Mutations in a minibinder against a TtsA-like glycoside hydrolase

The starting design was a 75-residue minibinder that lay with two helices against a mostly helical face of its target, a TtsA-like glycoside hydrolase family 108 domain-containing protein. All structures and binding outcomes described here came from computation, not from experiment.

Target sequence: MAYFGDAFKKLSIKEGGYVNDKDDAGGETYRGISRKYNPTWQGWTMIDSYKKHYIVGSKEFKSKLDNDVQLQKLVWEKYKIDYWDVFELDDFNSQRVAEQLFDTNVNCGQVAAIKMAQRVLGLKETGRWNLDLLNKLIEIKD

Starting binder: MKPPEEMTVEELQRERAELRVFYAAAMRRYRAVQRALARDPGNAELQAVEAFLNALLEVLSENLQAVNDELARRA

Modelled complex:
């Protein structure tokens, strides 16, 4: 059984908390979650509320966001749902293999992560997740 | 990544930049695992992680080549 909490702590999220650099292709982001690609994420409602009371981008604004326990829970849940649960990584016997799939999904996208796994297993590189792929990956042991 | 022929030039340039960053990070991790394997060559988990990282580097290289080829075609 692999543990998301351990993987999330190890994930090299070098991105600062709140960023809204117009030269950054990702635009407005919070801990790597882009508003452009995640416009309905509930965390944006919370962040927008803070904009009414604090100067956007200020140290105080960033500190308020980073110390908001509910916002951090929403970040944690977003990563688990989008990048971990889609591969059913809880069921893996190897923590390191699960973390590799998770990291690749976060940084390179789901298709790249699937093709990586398919190539290792000698399967046709469809880029599509399926039960046969899952069952083979689960069998990989520490 | 959607097919490069379906991307705008701006999207292709952004994808190329991202792929280069991911490749460099994957290469650093790959080399670190290789060093760990040199110290513990029979470690089955490290062997598996190395295989995954090698496959990742190949996938990223192929994606980068596809983006570069499409940018060249539009030049």
């Amino acid at each position: 059984m692999a543990y998301f909490g351990d993987a999330f702590k190890k994930l090299s999220i070098k991105e600062g908390g709140y960023v809204n650099d117009k030269d950054d292709a990702g635009g407005e982001t919070y801990r790597g979650i882009s508003r452009k690609y995640n416009p309905t994420w509930q965390g944006w409602t919370m962040i927008d509320s803070y904009k009414k009371h604090y100067i956007v981008g200020s140290k105080e604004f960033k500190s308020k966001l980073d110390n908001d326990v509910q916002l951090q829970k929403l970040v944690w849940e977003k990563y688990k749902i989008d990048y971990w649960d889609v591969f059913e990584l809880d069921d893996f016997n190897s923590q390191r293999v699960a973390e590799q799939l998770f990291d690749t999904n976060v940084n390179c996208g789901q298709v790249a992560a699937i093709k990586m796994a398919q190539r290792v297993l000698g399967l046709k590189e469809t880029g599509r997740w399926n039960l046969d792929l899952l069952n083979k990956l689960i069998e990989i042991k520490d | 990544m959607k097919p490069p022929e379906e991307m705008t030039v701006e999207e292709l340039q952004r994808e190329r930049a991202e792929l280069r960053v991911f490749y460099a990070a994957a290469m650093r991790r790959y080399r670190a695992v290789q060093r760990a394997l040199a110290r513990d060559p029979g470690n089955a988990e490290l062997q598996a992680v190395e295989a995954f990282l090698n496959a990742l580097l190949e996938v990223l290289s192929e994606n980068l080549q596809a983006v570069n080829d499409e940018l060249a075609r539009r030049a």

Binder helix 2 supplied most of the contacts, running from target R96 past M116 to R119, while helix 1 reached target D103, N107 and C108. Each variant was made from the best design so far, called the reference, and compared with it.

Judged against the starting design, R29I+F52T greatly diminished predicted binding. Binder R29 had formed a salt bridge with target D103, and binder F52 had rested against target V97, Q100, M116, A117, V120, L137 and I140. The variant could not be placed with confidence. Isoleucine has no charge and threonine is small for that largely hydrophobic pocket, so either mutation could have been responsible.

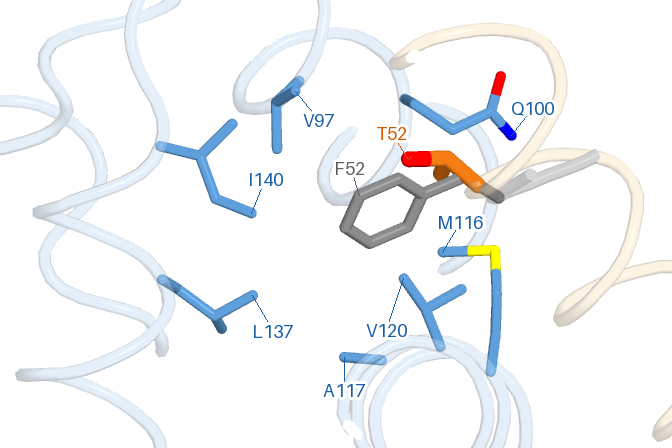
F52T, overlaid on the earlier pose, near target V97, M116, V120 and L137, with the old side chain gray, the new one orange and target residues blue. Dashes in these pictures mark polar contacts in a single prediction; the text counts only contacts that most of the models share.

F52R alone was likely a far poorer binder than the reference, and it yielded no reliable pose. Arginine is long enough to enter the pocket, but burying its charge among the target's valines, leucine and isoleucine was probably costly.

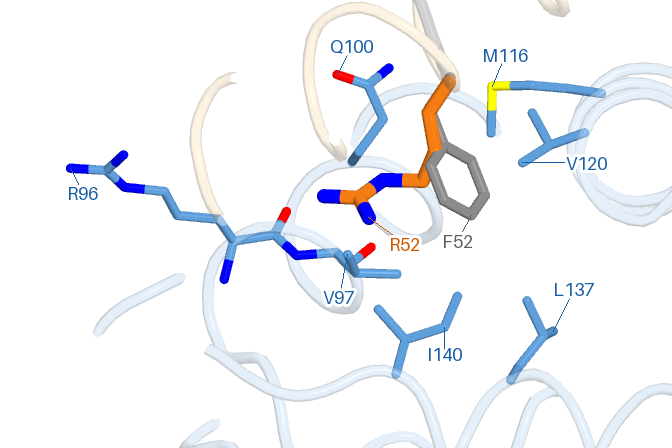
F52R, overlaid on the earlier pose, near target R96, V97, M116 and I140.

Q13R+E15A+F22N left the binder much weaker in prediction, with its position uncertain. On helix 1, F22 had lain against target N107 and C108, whereas Q13 and E15 had made no consistent contact. The cost could not be assigned among the lost ring and the two changes in charge.

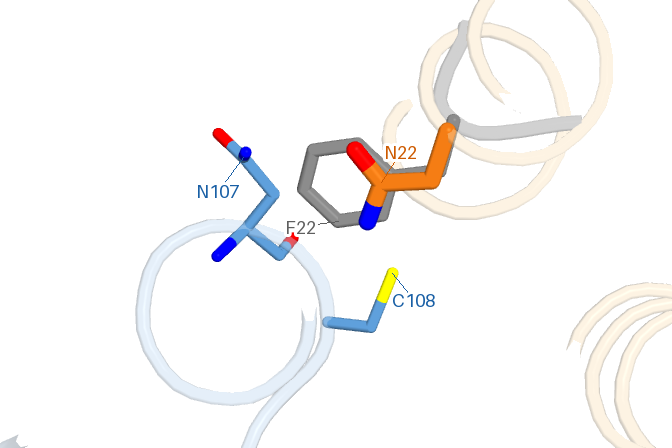
F22N, overlaid on the earlier pose, beside target N107 and C108.

In a word, the prediction for A26T was worse. Binder A26 had no lasting contact with the target, so contacts did not explain why the pose became uncertain. A β-branched threonine may have suited helix 1 less well than alanine.

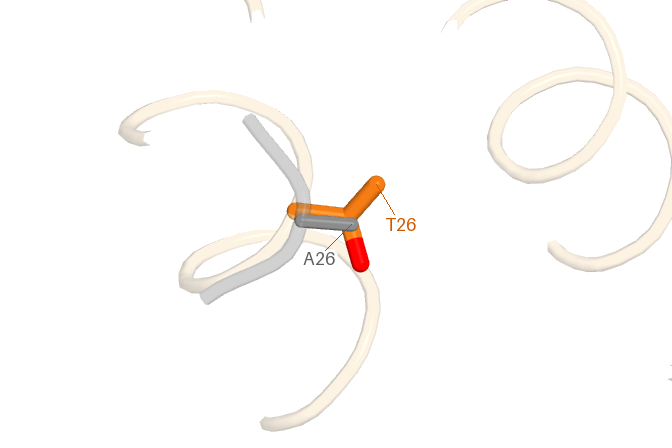
A26T, with no target residue near enough to be drawn.

With F22D+F52Y+E62S, modelled binding deteriorated sharply, and no dependable pose emerged. The variant put an acid where F22 had met target N107 and C108, added a hydroxyl to the ring in the hydrophobic pocket, and removed the acid that had paired with target R119. These effects were not separated.

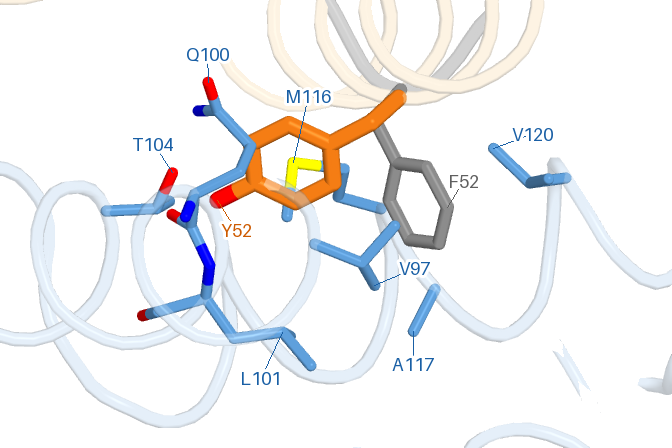
F52Y, overlaid on the earlier pose, near target Q100, L101, T104 and M116.

After F52I+L56H+E58D, the binder showed a large loss in predicted affinity and had no well-defined placement. Besides losing the F52 ring, it carried a polar histidine where L56 had covered target T104 and M116. The shorter aspartate may also have struggled to reach target R119, the salt-bridge partner of E58.

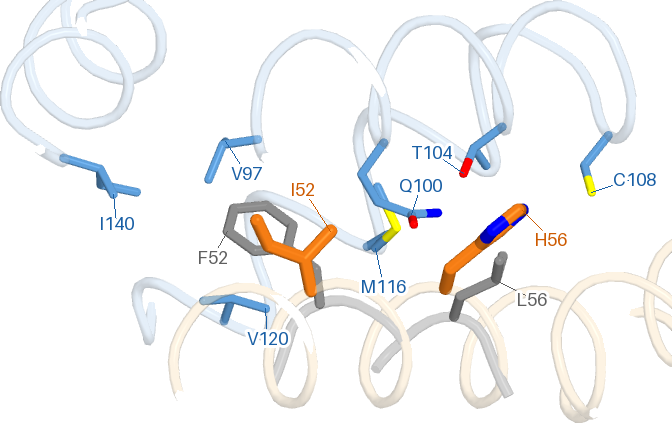
F52I and L56H, overlaid on the earlier pose, near target V97, T104, M116 and V120.

Relative to the starting design, R14E+E45A improved predicted binding and became the reference. Binder E45 had formed a salt bridge with target R96 but also sat close to the acidic target D142. Alanine still touched both residues, and relief of the repulsion may have outweighed the lost ion pair. Binder position 14 only grazed target A25, before and after.

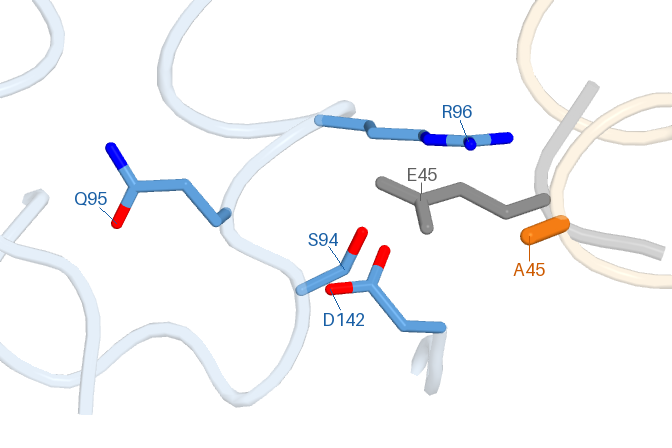
E45A beside target S94, Q95, R96 and D142.

The reversion A45E was likely a poorer binder than the new reference. The glutamate formed a hydrogen bond to the backbone of target R96, but it again brought negative charge close to target D142. This isolated a benefit of alanine at position 45, consistent with removal of that repulsion.

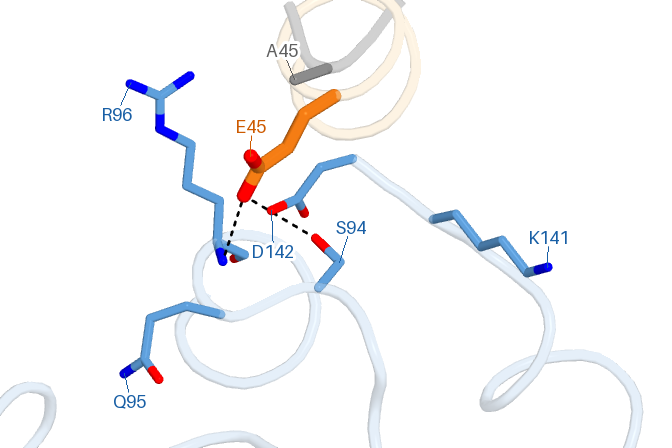
A45E near target R96, K141 and D142.

The other reversion, E14R, left the binder weaker in the model. Both mutations of the pair therefore appeared to contribute in this background. Either side chain merely brushed target A25, so direct contacts offered no explanation.

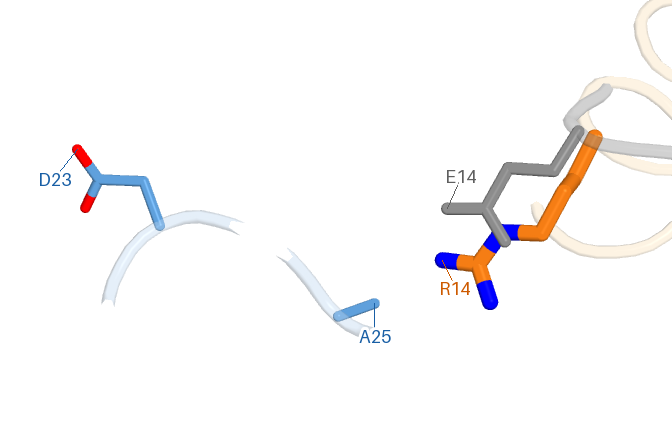
E14R near target D23 and A25.

The computed verdict on F22N, now made alone, was far better, and it was carried forward. Phenylalanine had simply leaned on target N107 and C108. Asparagine kept the C108 contact and formed a hydrogen bond to the N107 backbone, suggesting that this edge of the site suited a small polar partner. The earlier loss with Q13R+E15A+F22N thus probably reflected the accompanying mutations or the different background.

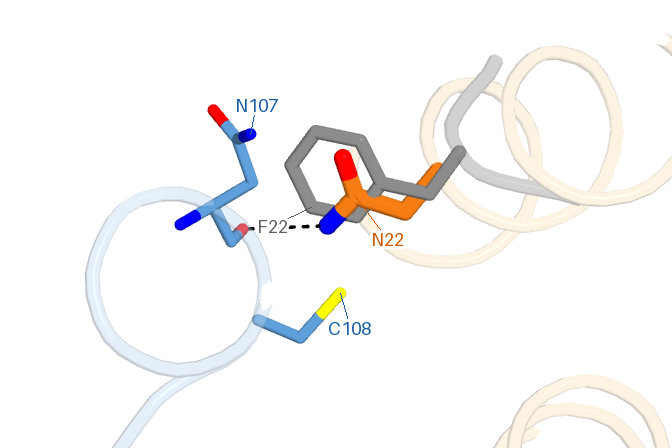
F22N beside target N107 and C108.

For R29Y+A45P+L56P, predicted binding fell steeply and the pose could not be established. In the reference, binder R29 formed a hydrogen bond to target Q100 as well as its salt bridge with D103, which tyrosine could not reproduce. Proline lacks a backbone NH, so two prolines may also have distorted helix 2 where it met target R96, T104 and M116.

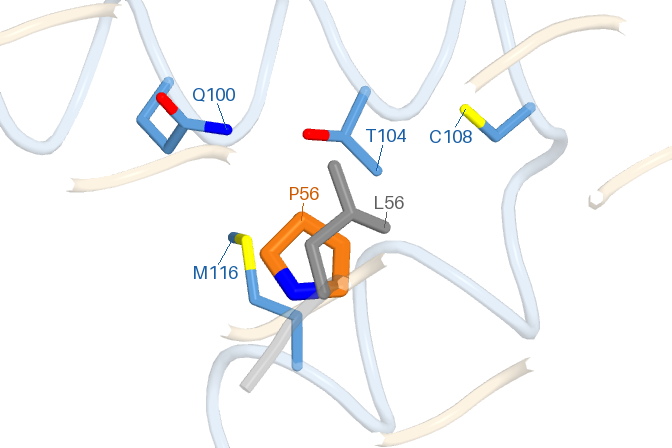
L56P near target Q100, T104, C108 and M116.

Following N22M+F52Y+L56M, expected affinity was far below that of the reference, again without a trustworthy pose. Methionine could not replace the hydrogen bond from binder N22 to target N107. Tyrosine and the second methionine were conservative changes, but both lay against the surface around target M116, where the fit may have been tight.

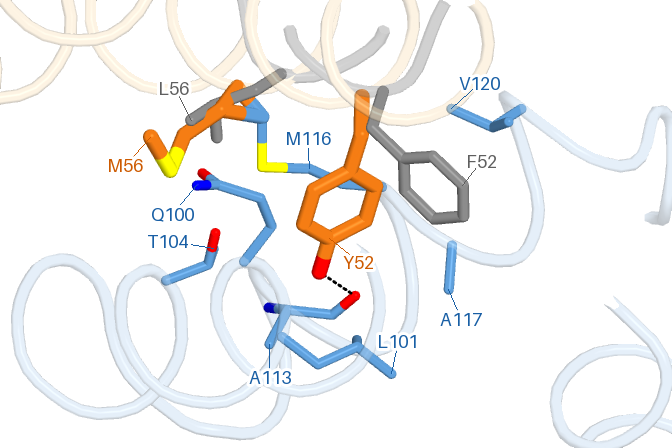
F52Y and L56M near target L101, T104, M116 and V120.

Compared with the reference, M1E+E14R+E18S enhanced computed binding, and all three mutations were retained. Binder M1, in the terminal loop, had skimmed target V111, whereas glutamate lightly touched the whole stretch from C108 to A112. Serine gave up the faint contact of E18 with target N107, position 14 still grazed A25, and binder F52 lost contact with target Q100. These small changes did not clearly explain the gain. Since E14R alone had been unfavorable earlier, the other mutations may have offset it or altered its effect.

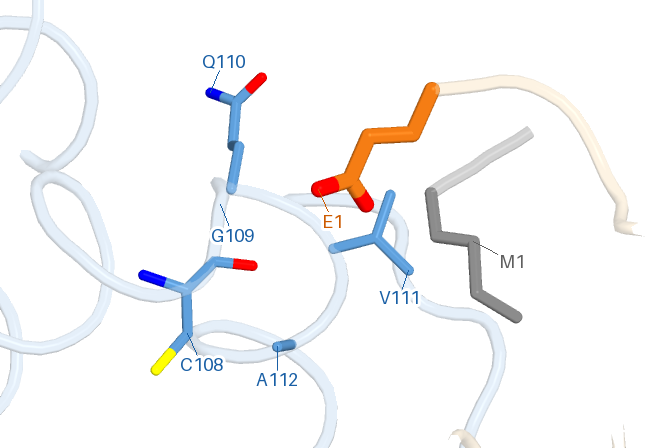
M1E beside target C108, G109, Q110, V111 and A112.

F52Q+V59F was likely a much poorer binder, and its location on the target was unresolved. Glutamine offered a polar amide to the hydrophobic pocket, while phenylalanine added bulk where V59 had fitted against target A112 and K115. Either could have disturbed the seating of helix 2.

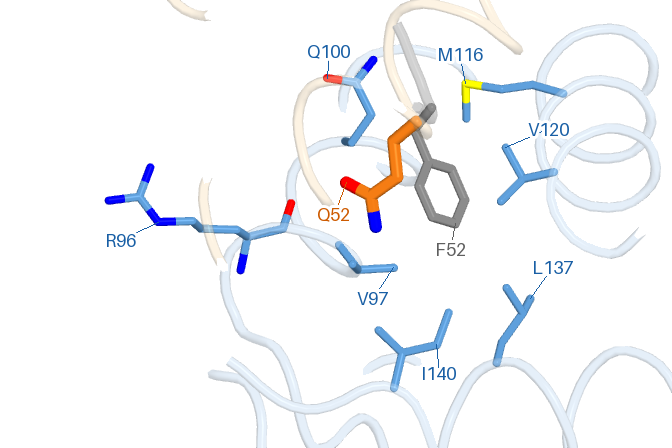
F52Q, overlaid on the earlier pose, near target V97, M116, V120 and L137.

L46Y+A48L+A51S made the binder far weaker in prediction. Tyrosine kept the contact of L46 with target R96. Where the two alanines had hardly reached the target, L48 pressed on target V97, V120, L121 and I140, and S51 on V120. The pose shifted, and despite some further new contacts, binder F52 lost target V97 and L137 and binder R29 lost its hydrogen bond to Q100. Added bulk at the rim may have pried F52 partly out of its pocket.

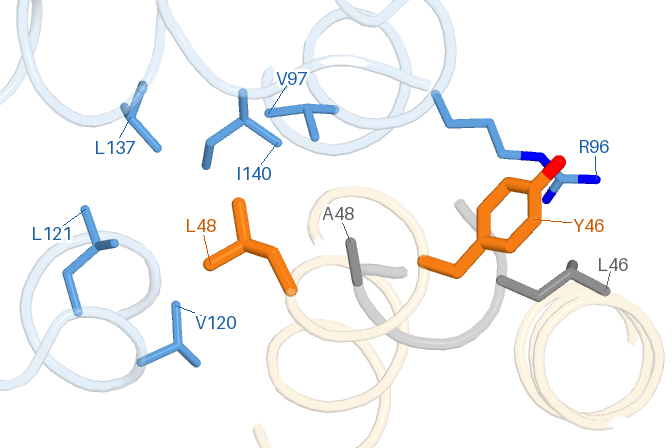
A48L and L46Y near target R96, V97, V120, L121 and I140.

The prediction for R14P+V59T+L60F was, in short, far worse. Proline, a poor fit within a helix, lost the light contact with target A25. Threonine left target A112 and K115 and only skimmed M116, while F60 touched target C108 as L60 had. Binder A45 gained a backbone hydrogen bond with target K141, and V49 gained contacts, but N22 lost both target N107 and C108, and R29 lost its bond to Q100. The mutations together appeared to loosen the hold of helix 1.

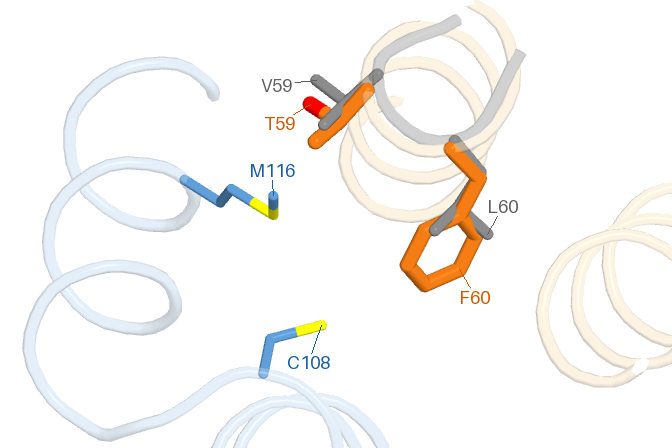
V59T and L60F, with the old binder overlaid on the new pose, near target C108 and M116.

The best design overall carried M1E+E18S+F22N+E45A, with position 14 back to arginine. It was predicted to bind far better than the starting design, and its interface was modelled with confidence.

Final binder: EKPPEEMTVEELQRERASLRVNYAAAMRRYRAVQRALARDPGNAALQAVEAFLNALLEVLSENLQAVNDELARRA

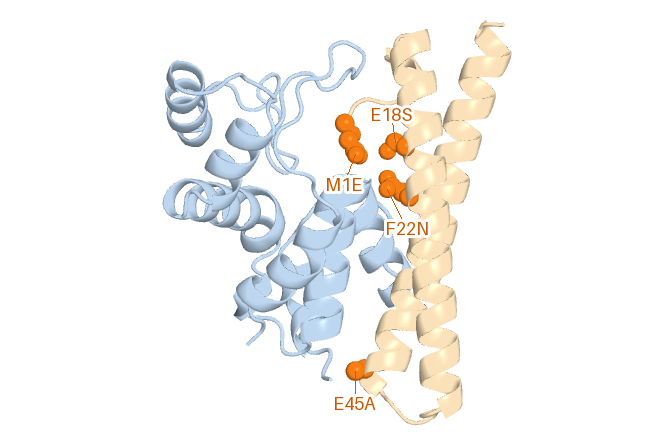
The final complex, with the target pale blue, the binder pale orange and the side chains that differ from the start as orange spheres.

The predictions favored phenylalanine at binder position 52, filling the pocket of target V97, M116, A117, V120, L137 and I140. Every variant that replaced it lost a reliable pose, although only arginine was tested alone. Around it, the best design kept aliphatic side chains at binder L46, V49, L53, A55, L56, V59 and L60. Its polar contacts came from binder R29 to target Q100 and D103, and from binder E58 and E62 to target R119; these residues were changed only in combinations, if at all.

The clearest single preferences were asparagine at binder position 22, bonding to the backbone of target N107, and alanine rather than an acid at position 45, beside target D142. The predictions disfavored charge in the pocket and threonine at position 26 and, less certainly, prolines in the helices and extra bulk near binder positions 48, 59 and 60. New contacts did not appear to compensate when F52 or N22 was displaced.